Side-chain recognition between a minibinder and a DUF3300 domain-containing protein

The surface covered by the binder combined a helix bearing both acidic and basic side chains, a polar stretch of strand and loop, and a patch where aromatic residues lay beside an asparagine and a leucine. It belonged to a DUF3300 domain-containing protein from Streptosporangiaceae, and the sequence studied may represent one domain of that protein.

Target sequence: MTVIRIVSVRTGDEVSRAELGENGAVTYSGGESAVAAVRSWLRDHPGRDEADAVRALATEGWSNGYLMIQLDQGSS

Starting minibinder, 92 residues: SEKRAKEILKFLNGIEGSLQEAAQALAQGDEKRAEEIAENAVSPPYLPLFMFAAKQMAKKGAKTPAEAMNSLNENEMDEAIFLYLVAQEMAQ

Predicted starting complex, target first:
């Protein structure tokens, strides 16, 4: 199970998340920023799906000065 | 920042009627209706920002975008700014 947390750079608090289940289904919780991050990635990678987006975001990370991605399984 | 919050408010004020209608649908539990309203009100890159704002209005009882924006805590404000900036980038 891959989980990406969208956290505030200023506060460190989680604002949303996307979870990739073992069946390949992506579920979202919290605010809208996890959805927006996935949609932005998919726009740049035609032909890919939400599962690909979650895996890629979890591997590459991402930040824009306001929000950033953290993996749920560890903060090392 | 305060400047980004003012830009977001100007954007949302331009679609205030649609946001109010979507917030009413959300308050009634009709998320599909709210999504339809959103799709007719903004281009696809702005859909997450629209839904965020409509949900804040419904959840907090805000009647205008200004009331909703003034009610945001730091995390919610950071999310609003993120959604706005992502939408601007995608709309290019």
């Amino acid at each position: 199970m891959t989980v990406i947390r969208i956290v505030s750079v200023r506060t460190g608090d989680e604002v949303s998340r996307a979870e990739l289940g073992e069946n390949g289904a992506v579920t979202y919780s919290g605010g809208e920023s996890a959805v927006a991050a996935v949609r932005s990635w998919l726009r740049d990678h035609p032909g890919r799906d939400e599962a690909d987006a979650v895996r890629a975001l979890a591997t590459e990370g991402w930040s824009n000065g306001y929000l950033m991605i953290q993996l749920d399984q560890g903060s090392s | 920042s305060e400047k980004r919050a003012k830009e977001i408010l100007k954007f949302l004020n331009g679609i205030e009627g649609s946001l109010q209608e979507a917030a009413q649908a959300l308050a009634q539990g009709d998320e599909k209706r709210a999504e339809e309203i959103a799709e007719n009100a903004v281009s696809p890159p702005y859909l997450p920002l629209f839904m965020f704002a409509a949900k804040q209005m419904a959840k907090k009882g805000a009647k205008t975008p200004a009331e909703a924006m003034n009610s945001l805590n730091e995390n919610e404000m950071d999310e609003a700014i993120f959604l706005y900036l992502v939408a601007q980038e995608m709309a290019q």

The binder's fifth helix supplied most of the starting interface. It met the target's polar stretch at S8, R10, T11 and D13, its helix from E32 to R43, and its aromatic patch at W62, Y66 and L67. The binder's third helix added contacts with target E32, A36 and R39.

All structures and outcomes here were computed, and none was measured in an experiment. Each design made a pair of substitutions in the parent sequence, meaning the best-ranked binder up to that point.

Design 1. With M51→K and E74→D, predicted affinity was essentially unchanged. Binder position 51, in the third helix, only grazed target E32 as either methionine or lysine. In the fifth helix, the shorter D74 kept the salt bridge to target R10 and added packing and a backbone hydrogen bond there. The extra contacts brought the pair no net benefit, and neither substitution was kept.

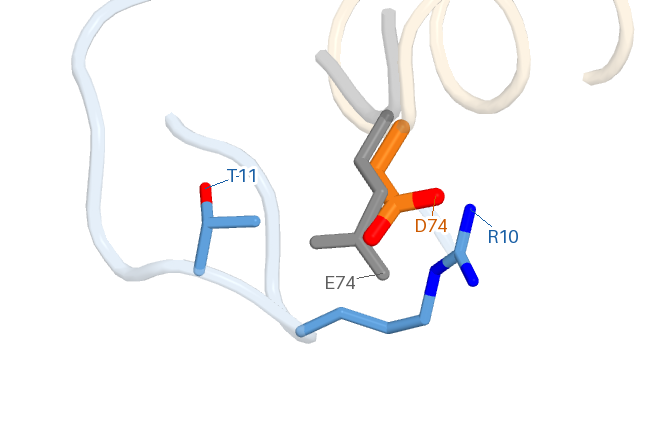
E74→D beside target R10 and T11, with the old side chain in gray, the new one in orange and target residues in blue. Here and below, any dashes link polar atoms that lie close in one sampled model; only those that persist from model to model count as bonds in the text.

Design 2. Combining F52→A with E74→D gave a better predicted binder. D74 again gripped target R10, while A52 in the third helix lay against target E32 as the phenylalanine had. Binder N75 lost its packing against target V15. Since E74→D had not helped in design 1, removing a bulky ring from beside a charged carboxylate was the likelier source of the gain. This design became the parent sequence.

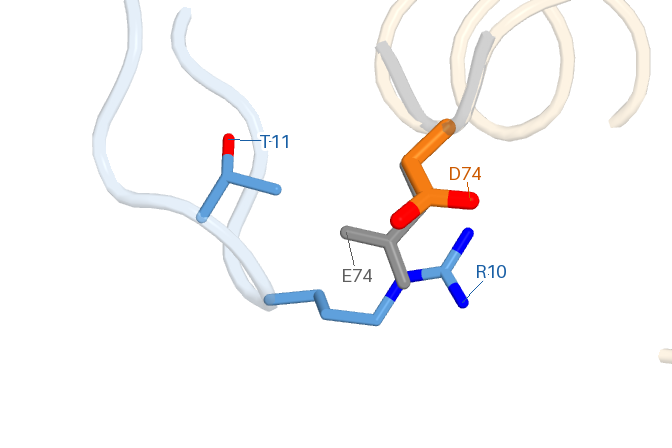
E74→D shown with target R10 and T11.

Design 3. K55→Y and M90→W caused a large decrease in predicted affinity. In the parent sequence, K55 formed a salt bridge with target E32, and M90, near the end of the fifth helix, rested against target S40 and R43. The variant could not be placed reliably, so its contacts were unknown. Loss of the charge pair or crowding by the rings may have been responsible. Both substitutions were discarded.

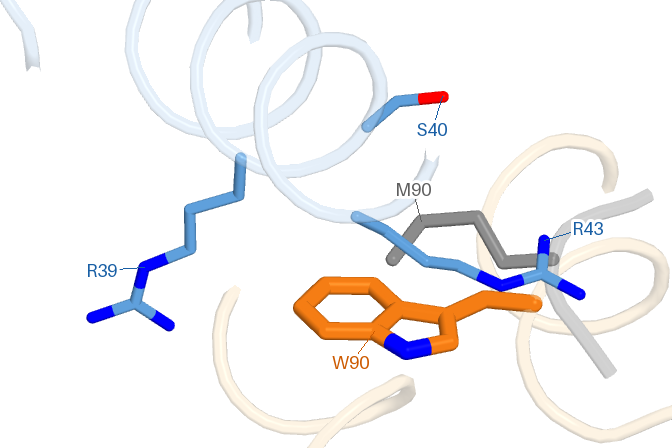
M90→W shown with target R39, S40 and R43.

Design 4. The design carrying F82→S and M90→E ranked better. Binder F82, midway along the fifth helix, had contacted target S33, W62, N64 and L67; serine kept the L67 contact and hydrogen-bonded to N64. E90 retained the methionine's packing, exchanged a backbone hydrogen bond to target R43 for a salt bridge, and hydrogen-bonded to target S40. Both substitutions gave polar target groups a polar partner, so either could have contributed. Both entered the parent sequence.

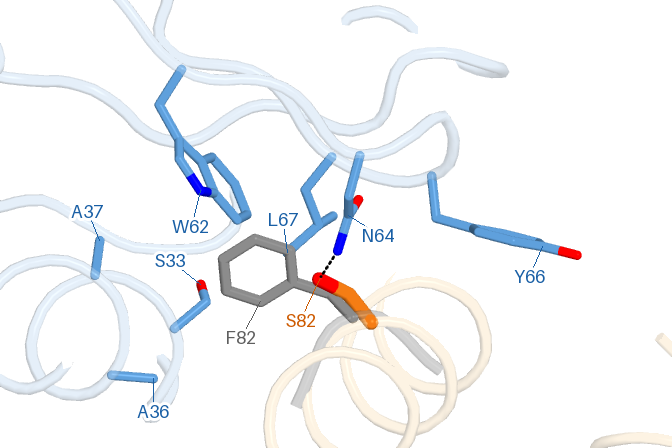
F82→S among target S33, W62, N64, Y66 and L67.

Design 5. V86→S together with E90→Q made a far poorer predicted binder. Binder V86 had only brushed target W62 and N64, whereas E90 had paired with target R43. Glutamine cannot supply that charge, and serine is less hydrophobic than valine, but the prediction gave no dependable arrangement in which to examine either effect. The parent sequence was retained.

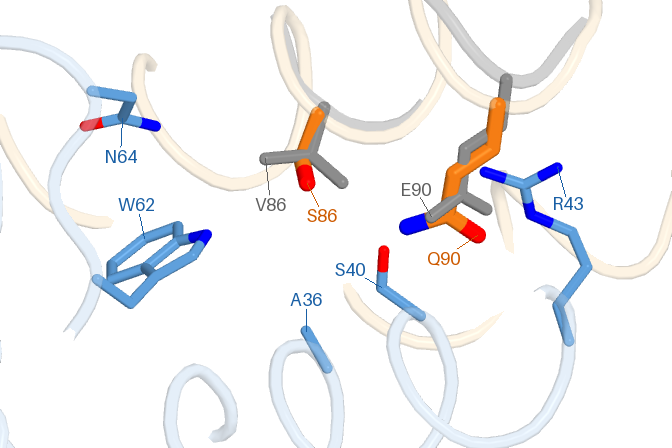
E90→Q and V86→S, laid onto the earlier design's pose, near target S40, R43, W62 and N64.

Design 6. After S82→V and E90→Q, predicted affinity decreased sharply. V82 made nonpolar contact with target W62, Y66 and L67 but lacked the hydroxyl that had bonded to N64. Q90 kept the hydrogen bond to target S40 without the salt bridge to R43. Binder P44 also lost its backbone hydrogen bond to target R39. Added packing apparently did not repay the polar losses, although the two substitutions could not be judged separately. Neither was adopted.

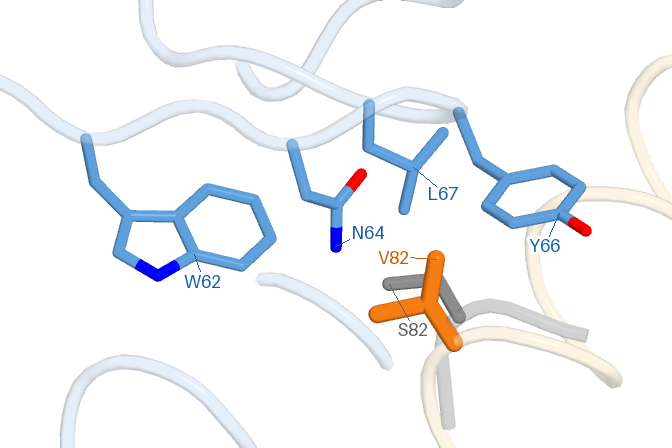
S82→V beside target W62, N64, Y66 and L67.

Design 7. A52→F with A62→K ranked worse and was set aside. The restored F52 touched target E32, as alanine had, and binder N75 regained its contact with target V15. Binder position 62, in a loop, had no lasting contact with the target in either form. Read with design 2, this suggested a preference for a small residue at 52, though the contacts themselves did not explain it.

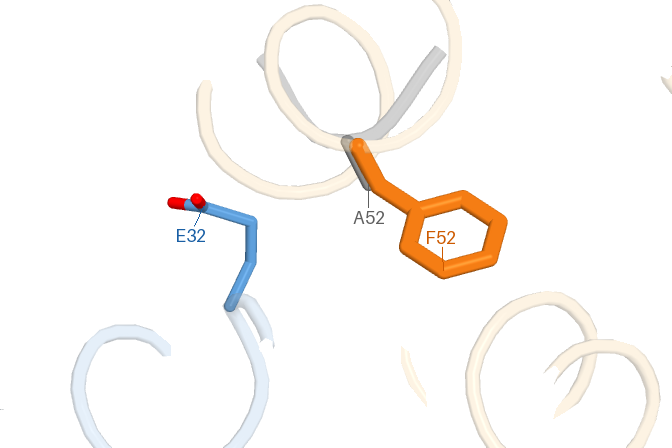
A52→F next to target E32.

Design 8. P44→D and I81→A increased predicted affinity. In the third helix, P44 had offered a backbone hydrogen bond to target R39, whereas aspartate formed salt bridges with both R39 and R43. In the fifth helix, A81 still lay against target Y66 despite its smaller size, and binder L85 gained contact with target N64. Better charge pairing and an easier fit beside the tyrosine were both plausible causes. The two substitutions were carried forward in the parent sequence.

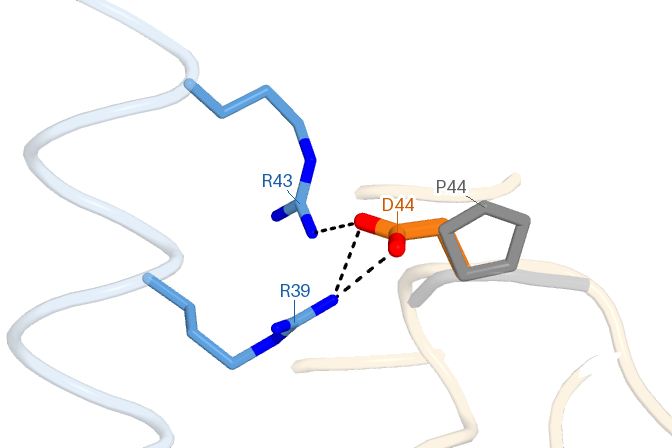
P44→D beside target R39 and R43.

Design 9. Introducing D74→I and E79→D produced a poorer predicted binder. I74 touched target R10 and T11 but gave up the salt bridge and backbone hydrogen bond to R10. D79 preserved the hydrogen bonds to target E32 and S33, yet the shorter side chain no longer packed against G31, E32 or S33. Binder D44 also lost its bridge to target R43. Either lost charge or lost reach could have mattered, and the parent sequence stood.

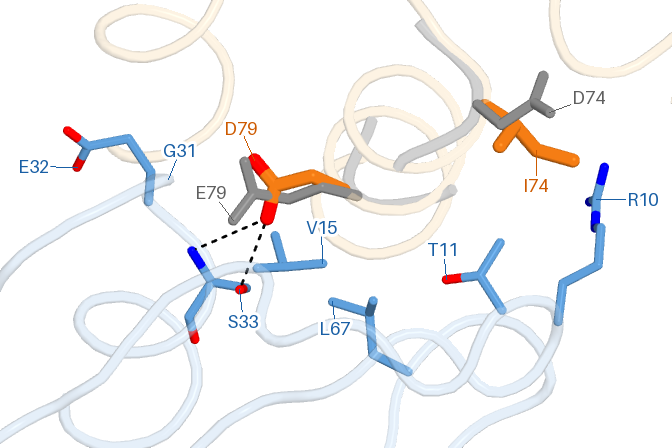
E79→D and D74→I with target R10, T11, V15, G31, E32 and S33.

Design 10. R4→V and L85→I left the ranking about where it was. Binder R4, in the first helix, had hydrogen-bonded to target Y66, and L85 had rested on target N64 and Y66. Both replacements made only glancing contact with the tyrosine, which suggested that the original interactions contributed little. The substitutions were not retained.

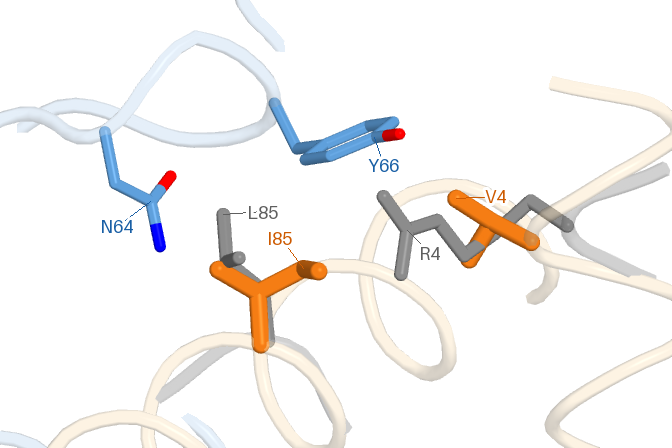
L85→I and R4→V near target N64 and Y66.

Design 11. The reversions D44→P and S82→F ranked far worse. P44 traded the salt bridges to target R39 and R43 for a backbone hydrogen bond to R39. F82 again spread across target S33, W62, N64 and L67, at the cost of the hydrogen bond to N64. Binder P48, V86 and E90 all gained packing, so broader contact seemed insufficient to offset what had been lost at one or both sites. The parent sequence was kept.

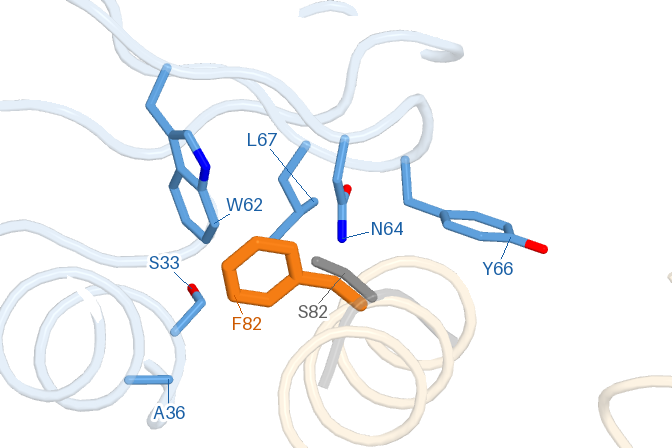
S82→F among target S33, A36, W62, N64, Y66 and L67.

Design 12. With G14→E and D44→P, predicted affinity held roughly steady. Binder position 14, in the first helix, made no persistent target contact before or after. P44 again gave up both salt bridges, while binder E90 regained packing against target R43. Unless E14 compensated indirectly, those bridges were dispensable. That pointed to S82→F as the main liability in design 11, and to I81→A as the likelier benefit in design 8. The parent sequence did not change.

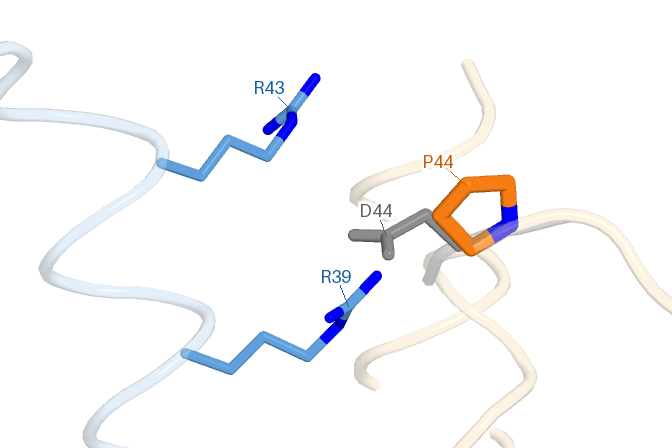
D44→P beside target R39 and R43.

Design 13. P48→Y and K55→E, both in the third helix, decreased predicted affinity. Tyrosine extended the proline's contact with target A36 to V35 and R39, but binder D44 lost both its salt bridges. E55 put a negative charge close to target E32, where lysine had formed an ion pair. Repulsion was a reasonable explanation, though disturbance by the larger Y48 could not be excluded. Both substitutions were dropped.

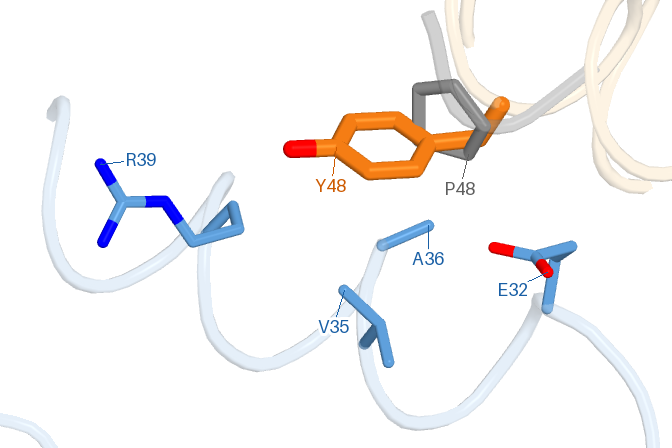
P48→Y with target E32, V35, A36 and R39.

Design 14. S82→E combined with E90→D yielded a much poorer predicted binder, for which no trustworthy placement emerged. The parent's S82 had hydrogen-bonded to target N64, and its E90 had reached target S40 and R43. A longer, charged residue at 82 may have fitted badly beside the aromatic patch, or aspartate at 90 may have fallen short of its partners. Neither went forward.

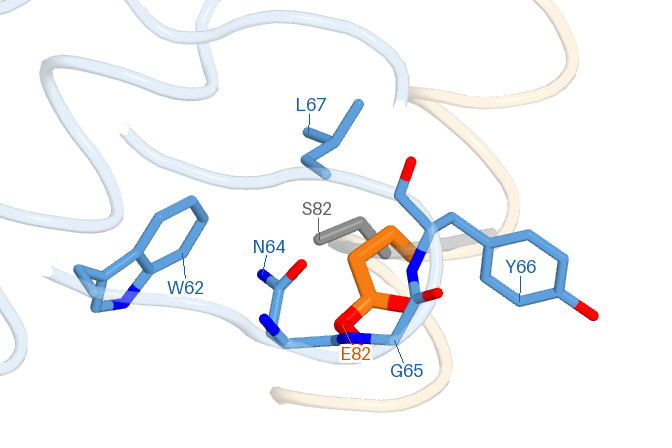
S82→E shown with target W62, N64, G65, Y66 and L67.

Design 15. A68→V and S82→F brought a steep decrease in predicted affinity and were rejected. Binder position 68, in the fourth helix, had no stable target contact as either residue. F82 once more replaced the hydrogen bond to target N64 with broad packing, and binder L83 lost contact with target S33. An indirect effect of V68 remained possible, but the agreement with design 11 strongly implicated the exchange of serine for phenylalanine.

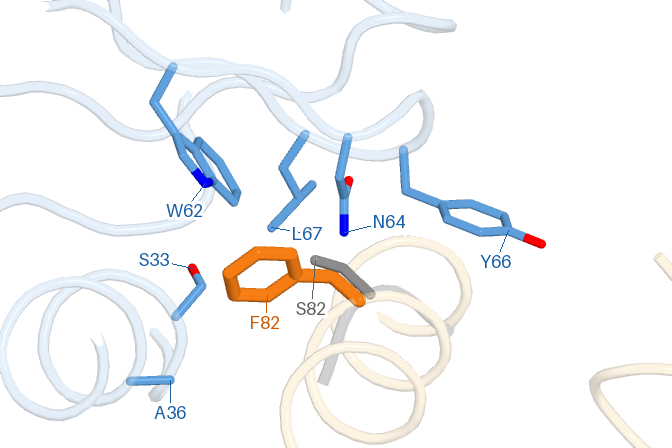
S82→F shown against target S33, W62, N64, Y66 and L67.

Design 16. The design with D44→W and P45→E ranked about level with the parent sequence. W44 lay against target R39 and R43 and made a backbone hydrogen bond to R39 in place of the aspartate's salt bridges. E45 formed an ion pair with target R43, which proline had merely touched, while binder E90 lost its own bridge to that residue. The arginines thus appeared to accept several arrangements of partners. Neither substitution was kept.

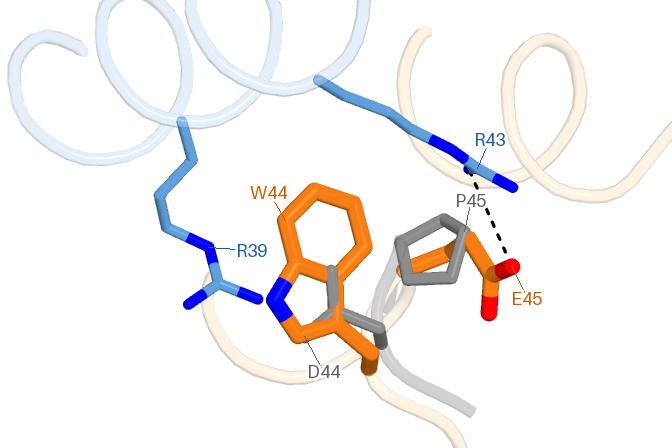
D44→W and P45→E beside target R39 and R43.

Design 17. D74→E and E90→N made no appreciable difference to predicted affinity. E74 lost the backbone hydrogen bond to target R10 but preserved the salt bridge. N90 kept the hydrogen bond to target S40 and met R43 through packing and a backbone hydrogen bond. A charge at 90 therefore seemed unnecessary, which cast more suspicion on V86→S and S82→V in designs 5 and 6, although glutamine need not behave like asparagine. The parent sequence was retained.

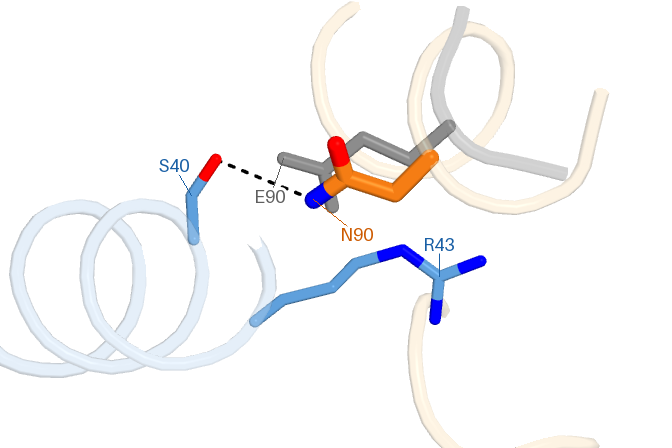
E90→N next to target S40 and R43.

The best sequence overall was design 8, which carried P44→D, F52→A, E74→D, I81→A, F82→S and M90→E. It ranked far better than the starting binder, and its interface was predicted with confidence.

Final sequence: SEKRAKEILKFLNGIEGSLQEAAQALAQGDEKRAEEIAENAVSDPYLPLFMAAAKQMAKKGAKTPAEAMNSLNDNEMDEAASLYLVAQEEAQ

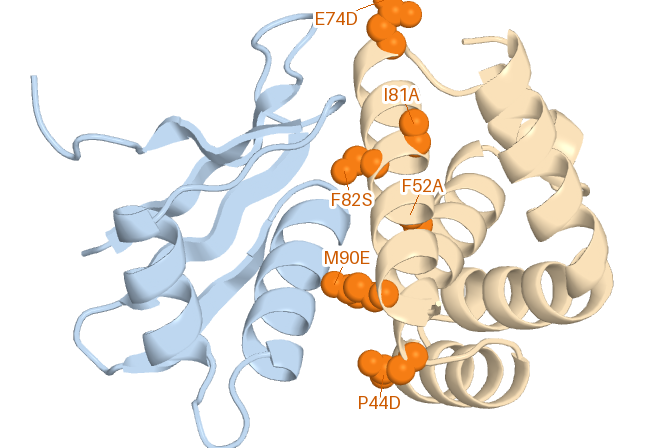
The final complex, with the target in pale blue, the binder in pale orange and side chains that differ from the start as orange spheres.

The predictions favored a binder that met this target with compact side chains and well-placed polar groups. The clearest preference was for serine at binder position 82, small and able to hydrogen-bond to target N64. Every design that replaced it, whether with phenylalanine, valine or glutamate, ranked far worse. Alanine also appeared preferable to the larger starting residues at 52 and, less directly, at 81.

Along the fifth helix, the favored pattern included aspartate or glutamate at 74 facing target R10, glutamate at 79 against target G31 to S33, and a hydrogen-bonding glutamate or asparagine at 90 for target S40. Binder N75, D78 and L83 also carried the interface but were never varied. In the third helix, lysine at 55 complemented target E32. Binder positions 4, 44, 45, 51 and 85 appeared more tolerant.

The predictions argued against an acid facing target E32, a hydrophobic residue in place of the acid at 74, a shortened side chain at 79, and serine at 86. They also gave no support to large rings at 48, 55 or 90, or to glutamine or aspartate at 90. Each of these cautions came from paired substitutions, so the individual costs remained uncertain.